# Tuning a minibinder for a RES domain protein

The target is a RES domain-containing protein from Hyphomicrobiales.

Target sequence: MRIWRISNHADLSGIGGTYHAGRWNHLGRRIVYCAEHPALAMLELLVHFDLEDLPETYQLLEIDVPDRLAVEPVNLPSGWKDDPAISREAFEAFCHQGDAPVMRVPSIIMPHCFNLLINPAHPEHAKQSIVSAEMHPLDPRFLK

Starting binder: MSEEEKFEEAFEKYYNKVLKGVELSPEARQELKSIAYQYFEIFNDPEKYFNKIMRRFKRRYLQ

Predicted complex (target, then binder):
């Protein structure tokens, strides 16, 4: 499958998880946040930054993941949308179990859409690869 | 120089400039670093935002 990330860092190290605790990672947990579609990756960008701070350009990463290596979590309690401790623990448990390198999860922002969370510490991490990294202008109608 | 080293150098530069004389708790400093890193990751010239985001954070912290 092809999954998508907006980042100026064309790598899959997940070092950002050591600087920032997102919805699915405790601070210190390496993780790469990806979306199932580039439009969803853009939506995630738009909700995370003040509209006055949006970038004039962005780098879009296209990432290849073998389909068998992306799996849904064994257990995702129904309260996860309201409590990031639940979602963060779900990714921790996924990393600890180690059956697959990529966890497929529902998007909190868009119903019927999914995000892909890469565990860079997994033994099969090298099987995921960046196949393109392209700079694009952000549509100026977002910058008004 | 690695991307992490570039970030740390820029962060310390603007932190020392804007937060001079302000004692942040370890938790507040980590929060500010988290915010700055998100700009570093996404923006093509992230340092142009560091002064602005640190001044915004300082005002909130001193309230």
């Amino acid at each position: 499958m092809r999954i998508w990330r907006i980042s100026n860092h064309a790598d899959l190290s997940g070092i950002g998880g050591t600087y920032h605790a997102g919805r699915w990672n405790h601070l210190g947990r390496r993780i790469v946040y990806c979306a199932e579609h580039p439009a969803l990756a853009m939506l995630e960008l738009l909700v995370h930054f003040d509209l006055e701070d949006l970038p004039e350009t962005y780098q879009l990463l296209e990432i290849d993941v073998p389909d068998r290596l992306a799996v849904e979590p064994v257990n995702l309690p129904s309260g996860w949308k309201d409590d990031p401790a639940i979602s963060r623990e779900a990714f921790e448990a996924f990393c600890h179990q180690g059956d697959a390198p990529v966890m497929r999860v529902p998007s909190i922002i868009m119903p019927h859409c999914f995000n892909l969370l890469i565990n860079p510490a997994h033994p099969e991490h090298a099987k995921q690869s960046i196949v393109s990294a392209e700079m694009h202008p952000l549509d100026p109608r977002f910058l008004k | 120089m690695s991307e992490e080293e570039k970030f740390e150098e820029a962060f310390e530069k603007y932190y020392n400039k804007v937060l001079k004389g302000v004692e942040l708790s370890p938790e507040a400093r980590q929060e500010l670093k988290s915010i700055a890193y998100q700009y570093f990751e996404i923006f093509n010239d992230p340092e142009k935002y560091f002064n602005k985001i640190m001044r915004r954070f300082k005002r909130r912290y001193l309230q």

Nothing here was measured in a lab: every structure and every outcome is a computed prediction.

Mutant 1. The swaps E3->I/K33->I make the binder more likely to bind, by the model. In the binder's first helix, I3 keeps the old glutamate's contact with the target's H9 and also reaches its D11. In the second helix, I33 rests against the target's Y19, as the lysine did. Isoleucine may suit these ring-facing spots better than a flexible, charged side chain, though either swap could be responsible. This becomes the parent, the best design so far, on which the next mutant is built.

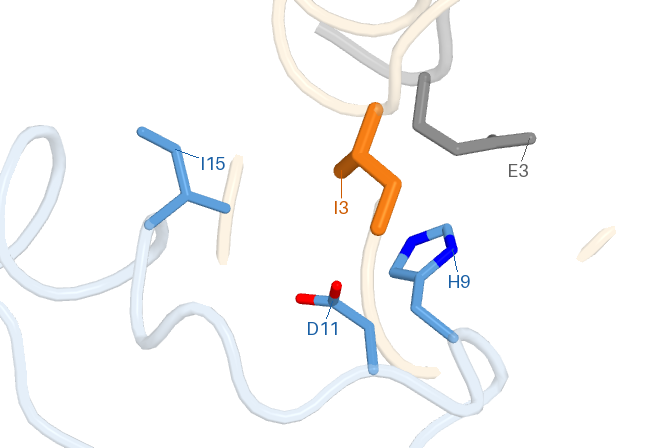
E3->I beside the target's H9, D11 and I15, with the old side chain gray, the new one orange and target residues blue. Here and below, any dashes link polar atoms that lie close in one sampled model; the text follows the consensus of the predictions, so the two can differ.

Mutant 2. With E4->R/Q38->N, predicted binding falls below the parent's. R4 lies against the target's I15 just as the glutamate did. N38, in the second helix and one carbon shorter than glutamine, still touches the target's H20 but no longer hydrogen-bonds to it. The binder's S34 also lets go of H20, turning to the backbone of the target's Y19. Losing both bonds to the histidine is the likeliest cost, and the parent stays.

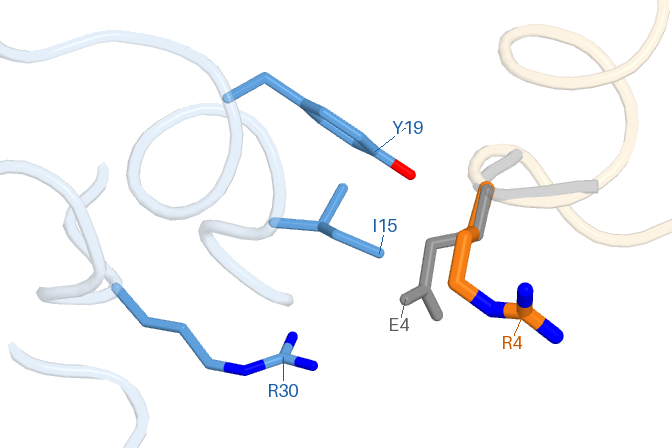
E4->R with the target's I15, Y19 and R30.

Mutant 3. The model rates E41->D/N51->I more likely to bind than the parent. Near the end of the second helix, D41 keeps the salt bridge to the target's R5 and the backbone pairing with its N8, and adds a hydrogen bond to its S7. The shorter acid seems to fit this strand well. I51, in the third helix, has no steady contact with the target, and neither did the asparagine, but an indirect contribution is possible. Both swaps carry forward.

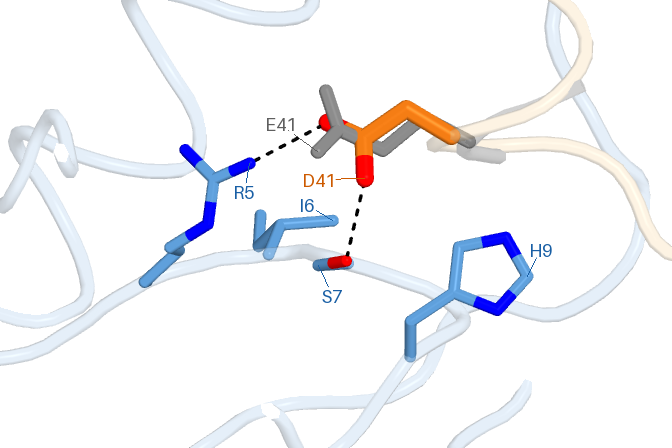
E41->D with the target's R5, I6, S7 and H9.

Mutant 4. S34->Y/F43->V leaves the binder far less likely to bind, by the model. Tyrosine at 34 touches the target's H20 without the serine's hydrogen bond, and the binder's Q38 loses hold of H20 altogether, which suggests crowding. In the loop after the second helix, F43 lay across the target's F49, D53, L54 and P55; valine reaches only P55 of these. That smaller footprint need not be the cause, since the H20 site is disrupted too. The parent is kept.

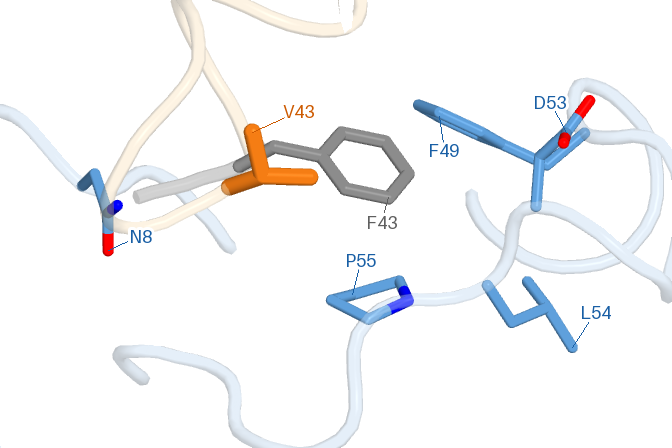
F43->V with the target's N8, F49, D53, L54 and P55.

Mutant 5. Next comes S34->V/F43->W, and the predicted chance of binding drops sharply. W43 covers most of the phenylalanine's patch, missing the target's F49 but adding a hydrogen bond to the backbone of its D53. V34 has no hydroxyl to offer the target's H20. With both a smaller and a larger residue at 43 faring badly, suspicion falls on what the two mutants share, the loss of the serine. Neither swap is retained.

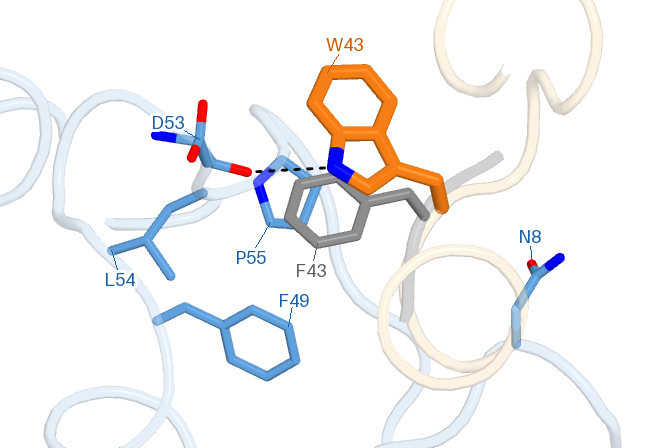
F43->W with the target's N8, F49, D53, L54 and P55.

Mutant 6. D45->N/Y49->I raises the modelled likelihood of binding. In the binder's third helix, Y49 only grazed the target's D53, L54 and P55, whereas I49 settles against D53. Loop position 45 has no steady target contact before or after, though removing its charge might help near an acidic patch. Meanwhile the binder's F43 loses contact with the target's F49 and D53, so the contacts do not clearly explain the gain. This is the new parent.

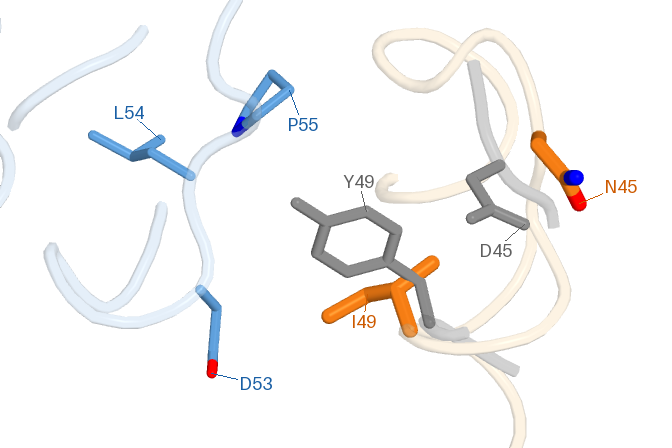
Y49->I and D45->N with the target's D53, L54 and P55.

Mutant 7. By the model, Q30->L/I42->Y is much less likely to bind. In the second helix, Q30 hydrogen-bonded to the backbone of the target's Y19 and touched its L27; leucine does neither. At the far end of that helix, I42 nestled against the target's L45, F49 and P55. Tyrosine keeps the first two and trades P55 for I6. The lost polar anchor, an awkward fit for the ring, or both could be to blame, and the parent stands.

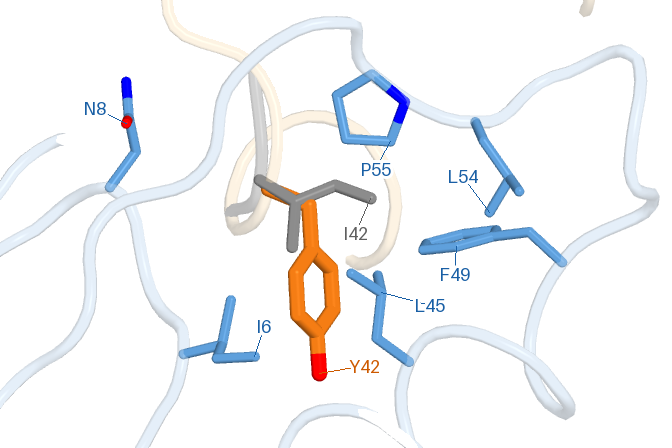
I42->Y with the target's I6, N8, L45, F49, L54 and P55.

Mutant 8. For F7->G/Q30->M, the prediction is far worse than the parent's. The model cannot place this binder with confidence, so only the old contacts offer clues. Glycine removes the first-helix ring that lay against the target's Y19 and tends to loosen a helix, while methionine lacks the amide that bonded to the Y19 backbone. Two supports for the same tyrosine go at once, which may explain the drop. Both swaps are discarded.

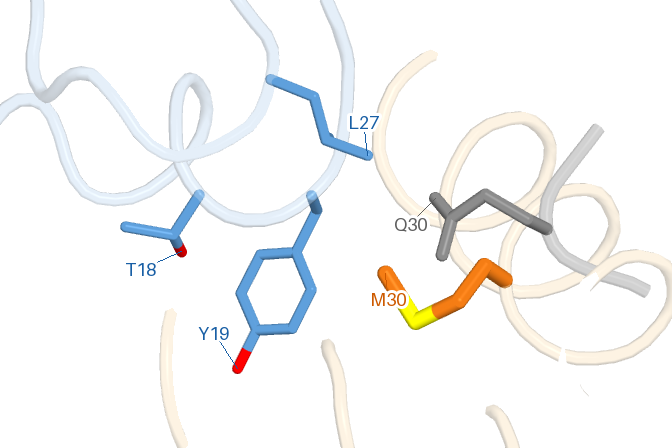
Q30->M with the target's T18, Y19 and L27.

Mutant 9. The pair F40->W/I42->V makes binding less likely in the model. W40, in the second helix, sits against the target's H9 as phenylalanine did, so its extra bulk finds no new partner. V42 keeps the target's L45 and F49 and gains a backbone hydrogen bond to N8, but loses P55. Valine may be a little small for this hydrophobic patch, although the tryptophan could also be at fault. The parent is unchanged.

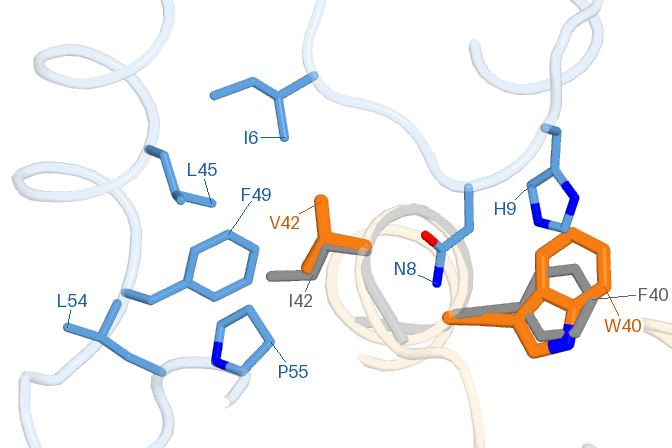
I42->V and F40->W with the target's I6, N8, H9, L45, F49, L54 and P55.

Mutant 10. Y37->R/I42->F comes out far less likely to bind, by the model. No reliable bound arrangement emerges. In the parent, the second-helix Y37 lies against the target's G16 and Y19, and a flexible, charged arginine is probably a poor stand-in for that flat ring. Position 42 again receives an aromatic side chain, and again the loss is large, though each time alongside another swap. The parent stays.

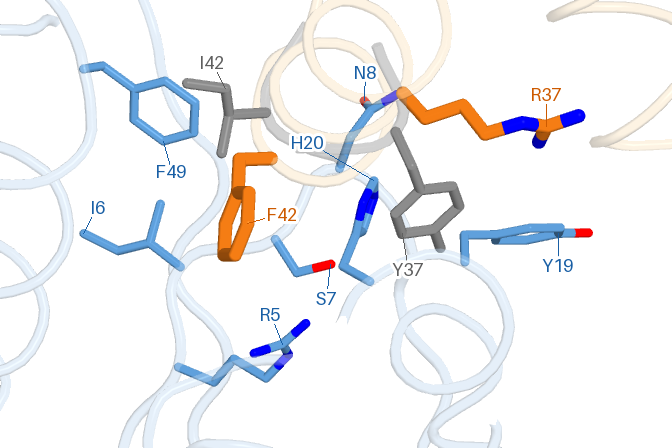
I42->F and Y37->R with the target's R5, I6, S7, N8, Y19, H20 and F49.

Mutant 11. With D41->E/F43->I, the binder is about as likely to bind as the parent, by the model. Glutamate gives up the hydrogen bond to the target's S7 but keeps the R5 salt bridge and N8 backbone pairing. I43 holds on to the target's P55 and loses L54. Unless the swaps offset each other, either acid serves at 41, and 43 does not need a ring. That further implicates the serine swaps in mutants 4 and 5. With no gain, the parent remains.

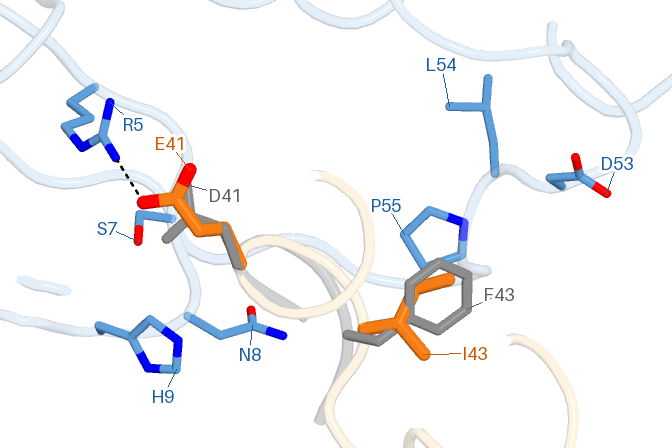
D41->E and F43->I with the target's R5, S7, N8, H9, D53, L54 and P55.

Mutant 12. Predicted binding falls steeply with Q38->N/Y39->N. The model is unsure where the binder sits. In the parent, these second-helix neighbors both touch the target's F49, with Q38 hydrogen-bonding to its H20 and Y39 lying against and bonding to its D53. Two short asparagines probably cannot cover that surface, and they are weaker helix formers too. Neither is carried forward.

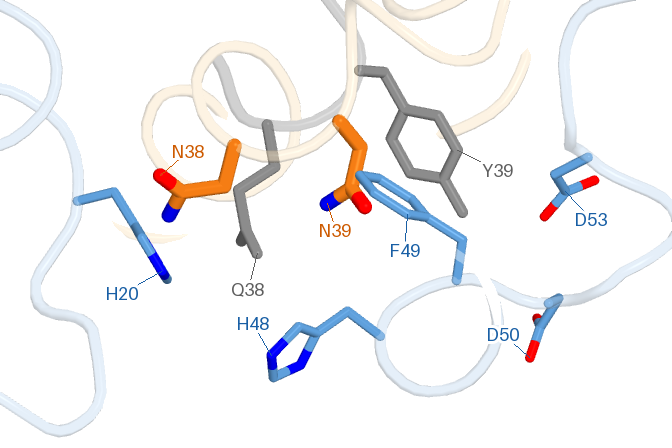
Y39->N and Q38->N, laid onto the parent's pose, with the target's H20, H48, F49, D50 and D53.

Mutant 13. The model finds E8->D/Y37->D much less likely to bind. In the first helix, D8 keeps the glutamate's hydrogen bond to the target's Y19 but not its close packing. D37 still touches Y19, loses the target's G16 and bonds to its H20, while the binder's S34 and Q38 both lose their bonds to that histidine. One new bond apparently does not make up for those two and the missing ring. The parent is kept.

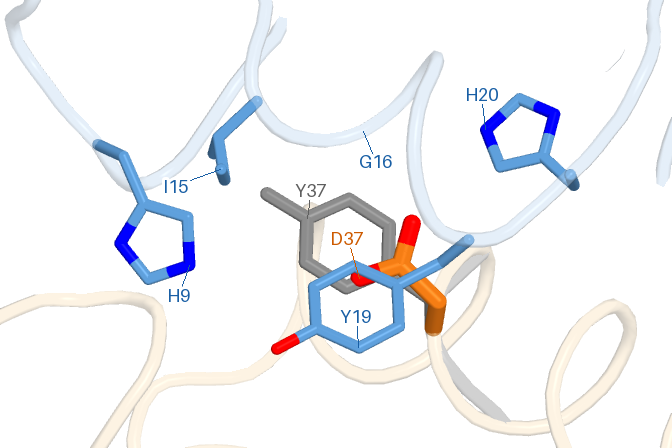
Y37->D with the target's H9, I15, G16, Y19 and H20.

Mutant 14. F40->Q/D41->K lowers the modelled chance of binding. Q40 only brushes the target's H9, where phenylalanine sat firmly. K41 keeps the backbone pairing with the target's N8, but loses the S7 bond and puts a positive charge beside R5 in place of a salt bridge. Repulsion is a plausible cause, and new contacts to H9 from the binder's Y37 and K41 evidently do not compensate. Both swaps are dropped.

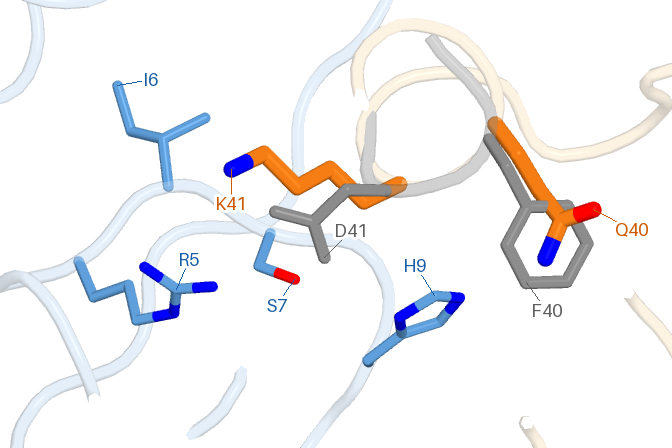
D41->K and F40->Q with the target's R5, I6, S7 and H9.

Mutant 15. After E4->T/Y39->F, predicted binding is essentially unchanged. T4 makes only glancing contact with the target's I15 and Y19. F39 still lies against the target's F49 and D53 but cannot hydrogen-bond to D53, and the binder's R56 loses its salt bridge to the target's D50. This suggests that the ring at 39 matters more than its hydroxyl, and that position 4 contributes little. The parent stays.

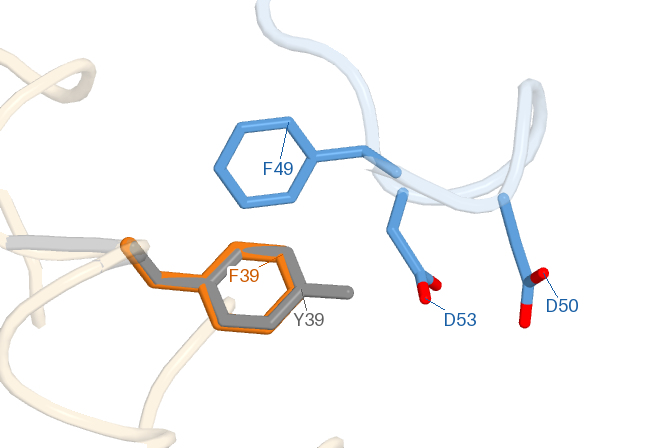
Y39->F with the target's F49, D50 and D53.

Mutant 16. S34->H/F40->Q is far less likely to bind, by the model. H34 touches the target's Y19 and H20, but hydrogen-bonds to the Y19 backbone instead of H20. Q40 replaces ring packing on the target's H9 with a hydrogen bond. The same glutamine appeared in mutant 14 with a milder loss, which hints that position 34 is the bigger problem and needs something small that can bond to H20. The parent stands.

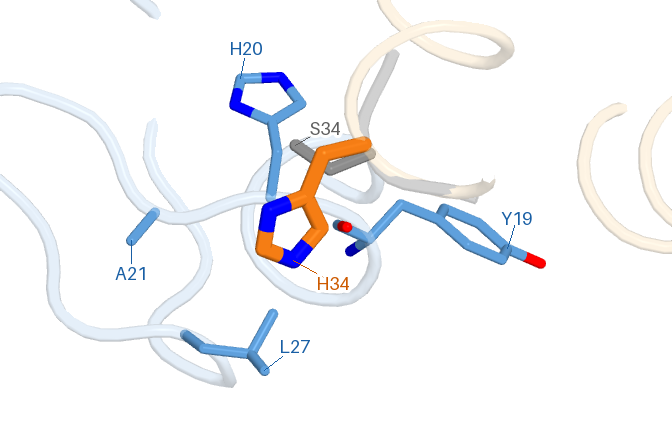
S34->H with the target's Y19, H20, A21 and L27.

Mutant 17. With E4->L/Q38->L, the model judges binding less likely. L4 touches the target's I15, as before. L38 keeps the glutamine's packing against the target's H20 and F49 but cannot hydrogen-bond to the histidine. As position 4 tolerated threonine, the missing bond at 38 is the more probable cause. Neither leucine is adopted.

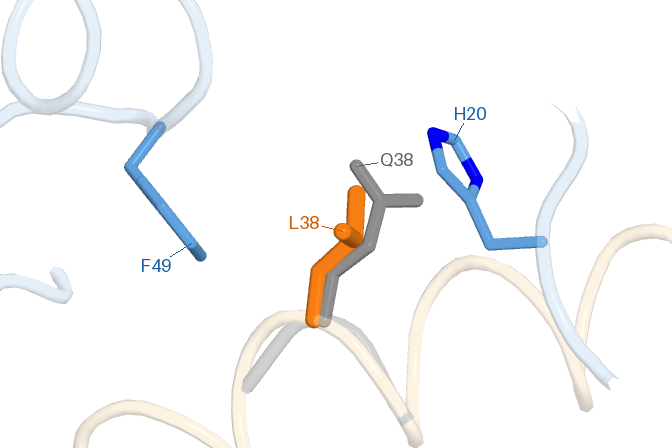
Q38->L with the target's H20 and F49.

Mutant 18. F7->L/Q38->N brings a large fall in the predicted chance of binding. L7 still touches the target's Y19, but the binder's E8 loses both its bond and its packing there. N38 loses the target's F49 and the hydrogen bond to H20. The drop is bigger than in mutant 2, which also carried N38, so the ring at 7 may help organize the contacts around Y19. The parent is retained.

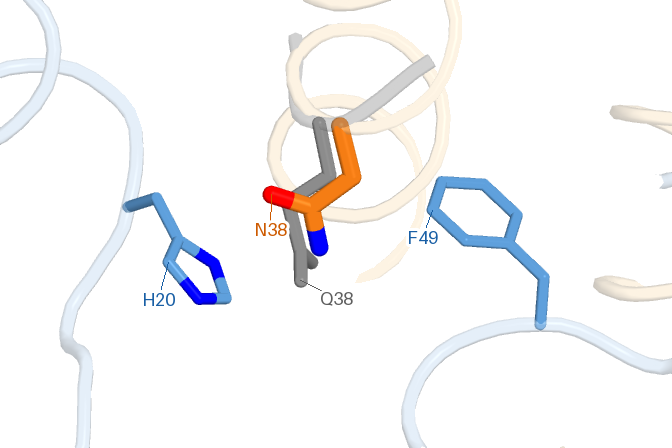
Q38->N with the target's H20 and F49.

The best design overall is mutant 6, which carries E3->I/K33->I/E41->D/D45->N/Y49->I/N51->I. By the model it is far more likely to bind than the starting binder, and its interface is predicted with confidence.

Final binder: MSIEEKFEEAFEKYYNKVLKGVELSPEARQELISIAYQYFDIFNNPEKIFIKIMRRFKRRYLQ

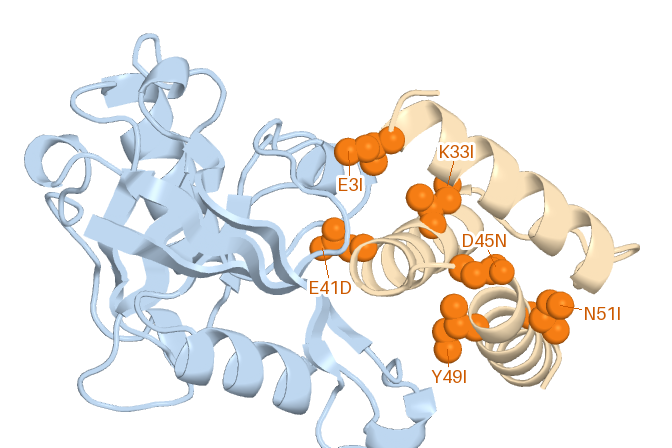
The whole final complex, with the target pale blue, the binder pale orange and the side chains that differ from the start as orange spheres.

So what does this target want? Every swap came in a pair, so preferences at single positions are inferences, but the predictions favor a binder whose second helix carries most of the interface. Around the target's Y19, they favor aromatic rings at binder positions 7 and 37, glutamine at 30 to bond to the backbone, and E8 and I33 alongside. At the target's H20, they favor two hydrogen bonds, from a small serine at 34 and a glutamine at 38.

Along the target's R5 to H9, the predictions favor an acid at binder position 41, phenylalanine at 40 and isoleucine at 3. On the surface running from the target's L45 to P55, they favor isoleucine at 42, a ring at 39, phenylalanine or isoleucine at 43, and isoleucine at 49. The binder's K52 and R56 form salt bridges with the acidic residues there, though neither was swapped.

The predictions argue against anything bulkier than serine at 34, a shorter or nonpolar residue at 38, and a nonpolar one at 30. They also disfavor losing the rings at 7, 37 or 39, putting a ring at 42, and placing a positive charge at 41 next to the target's R5.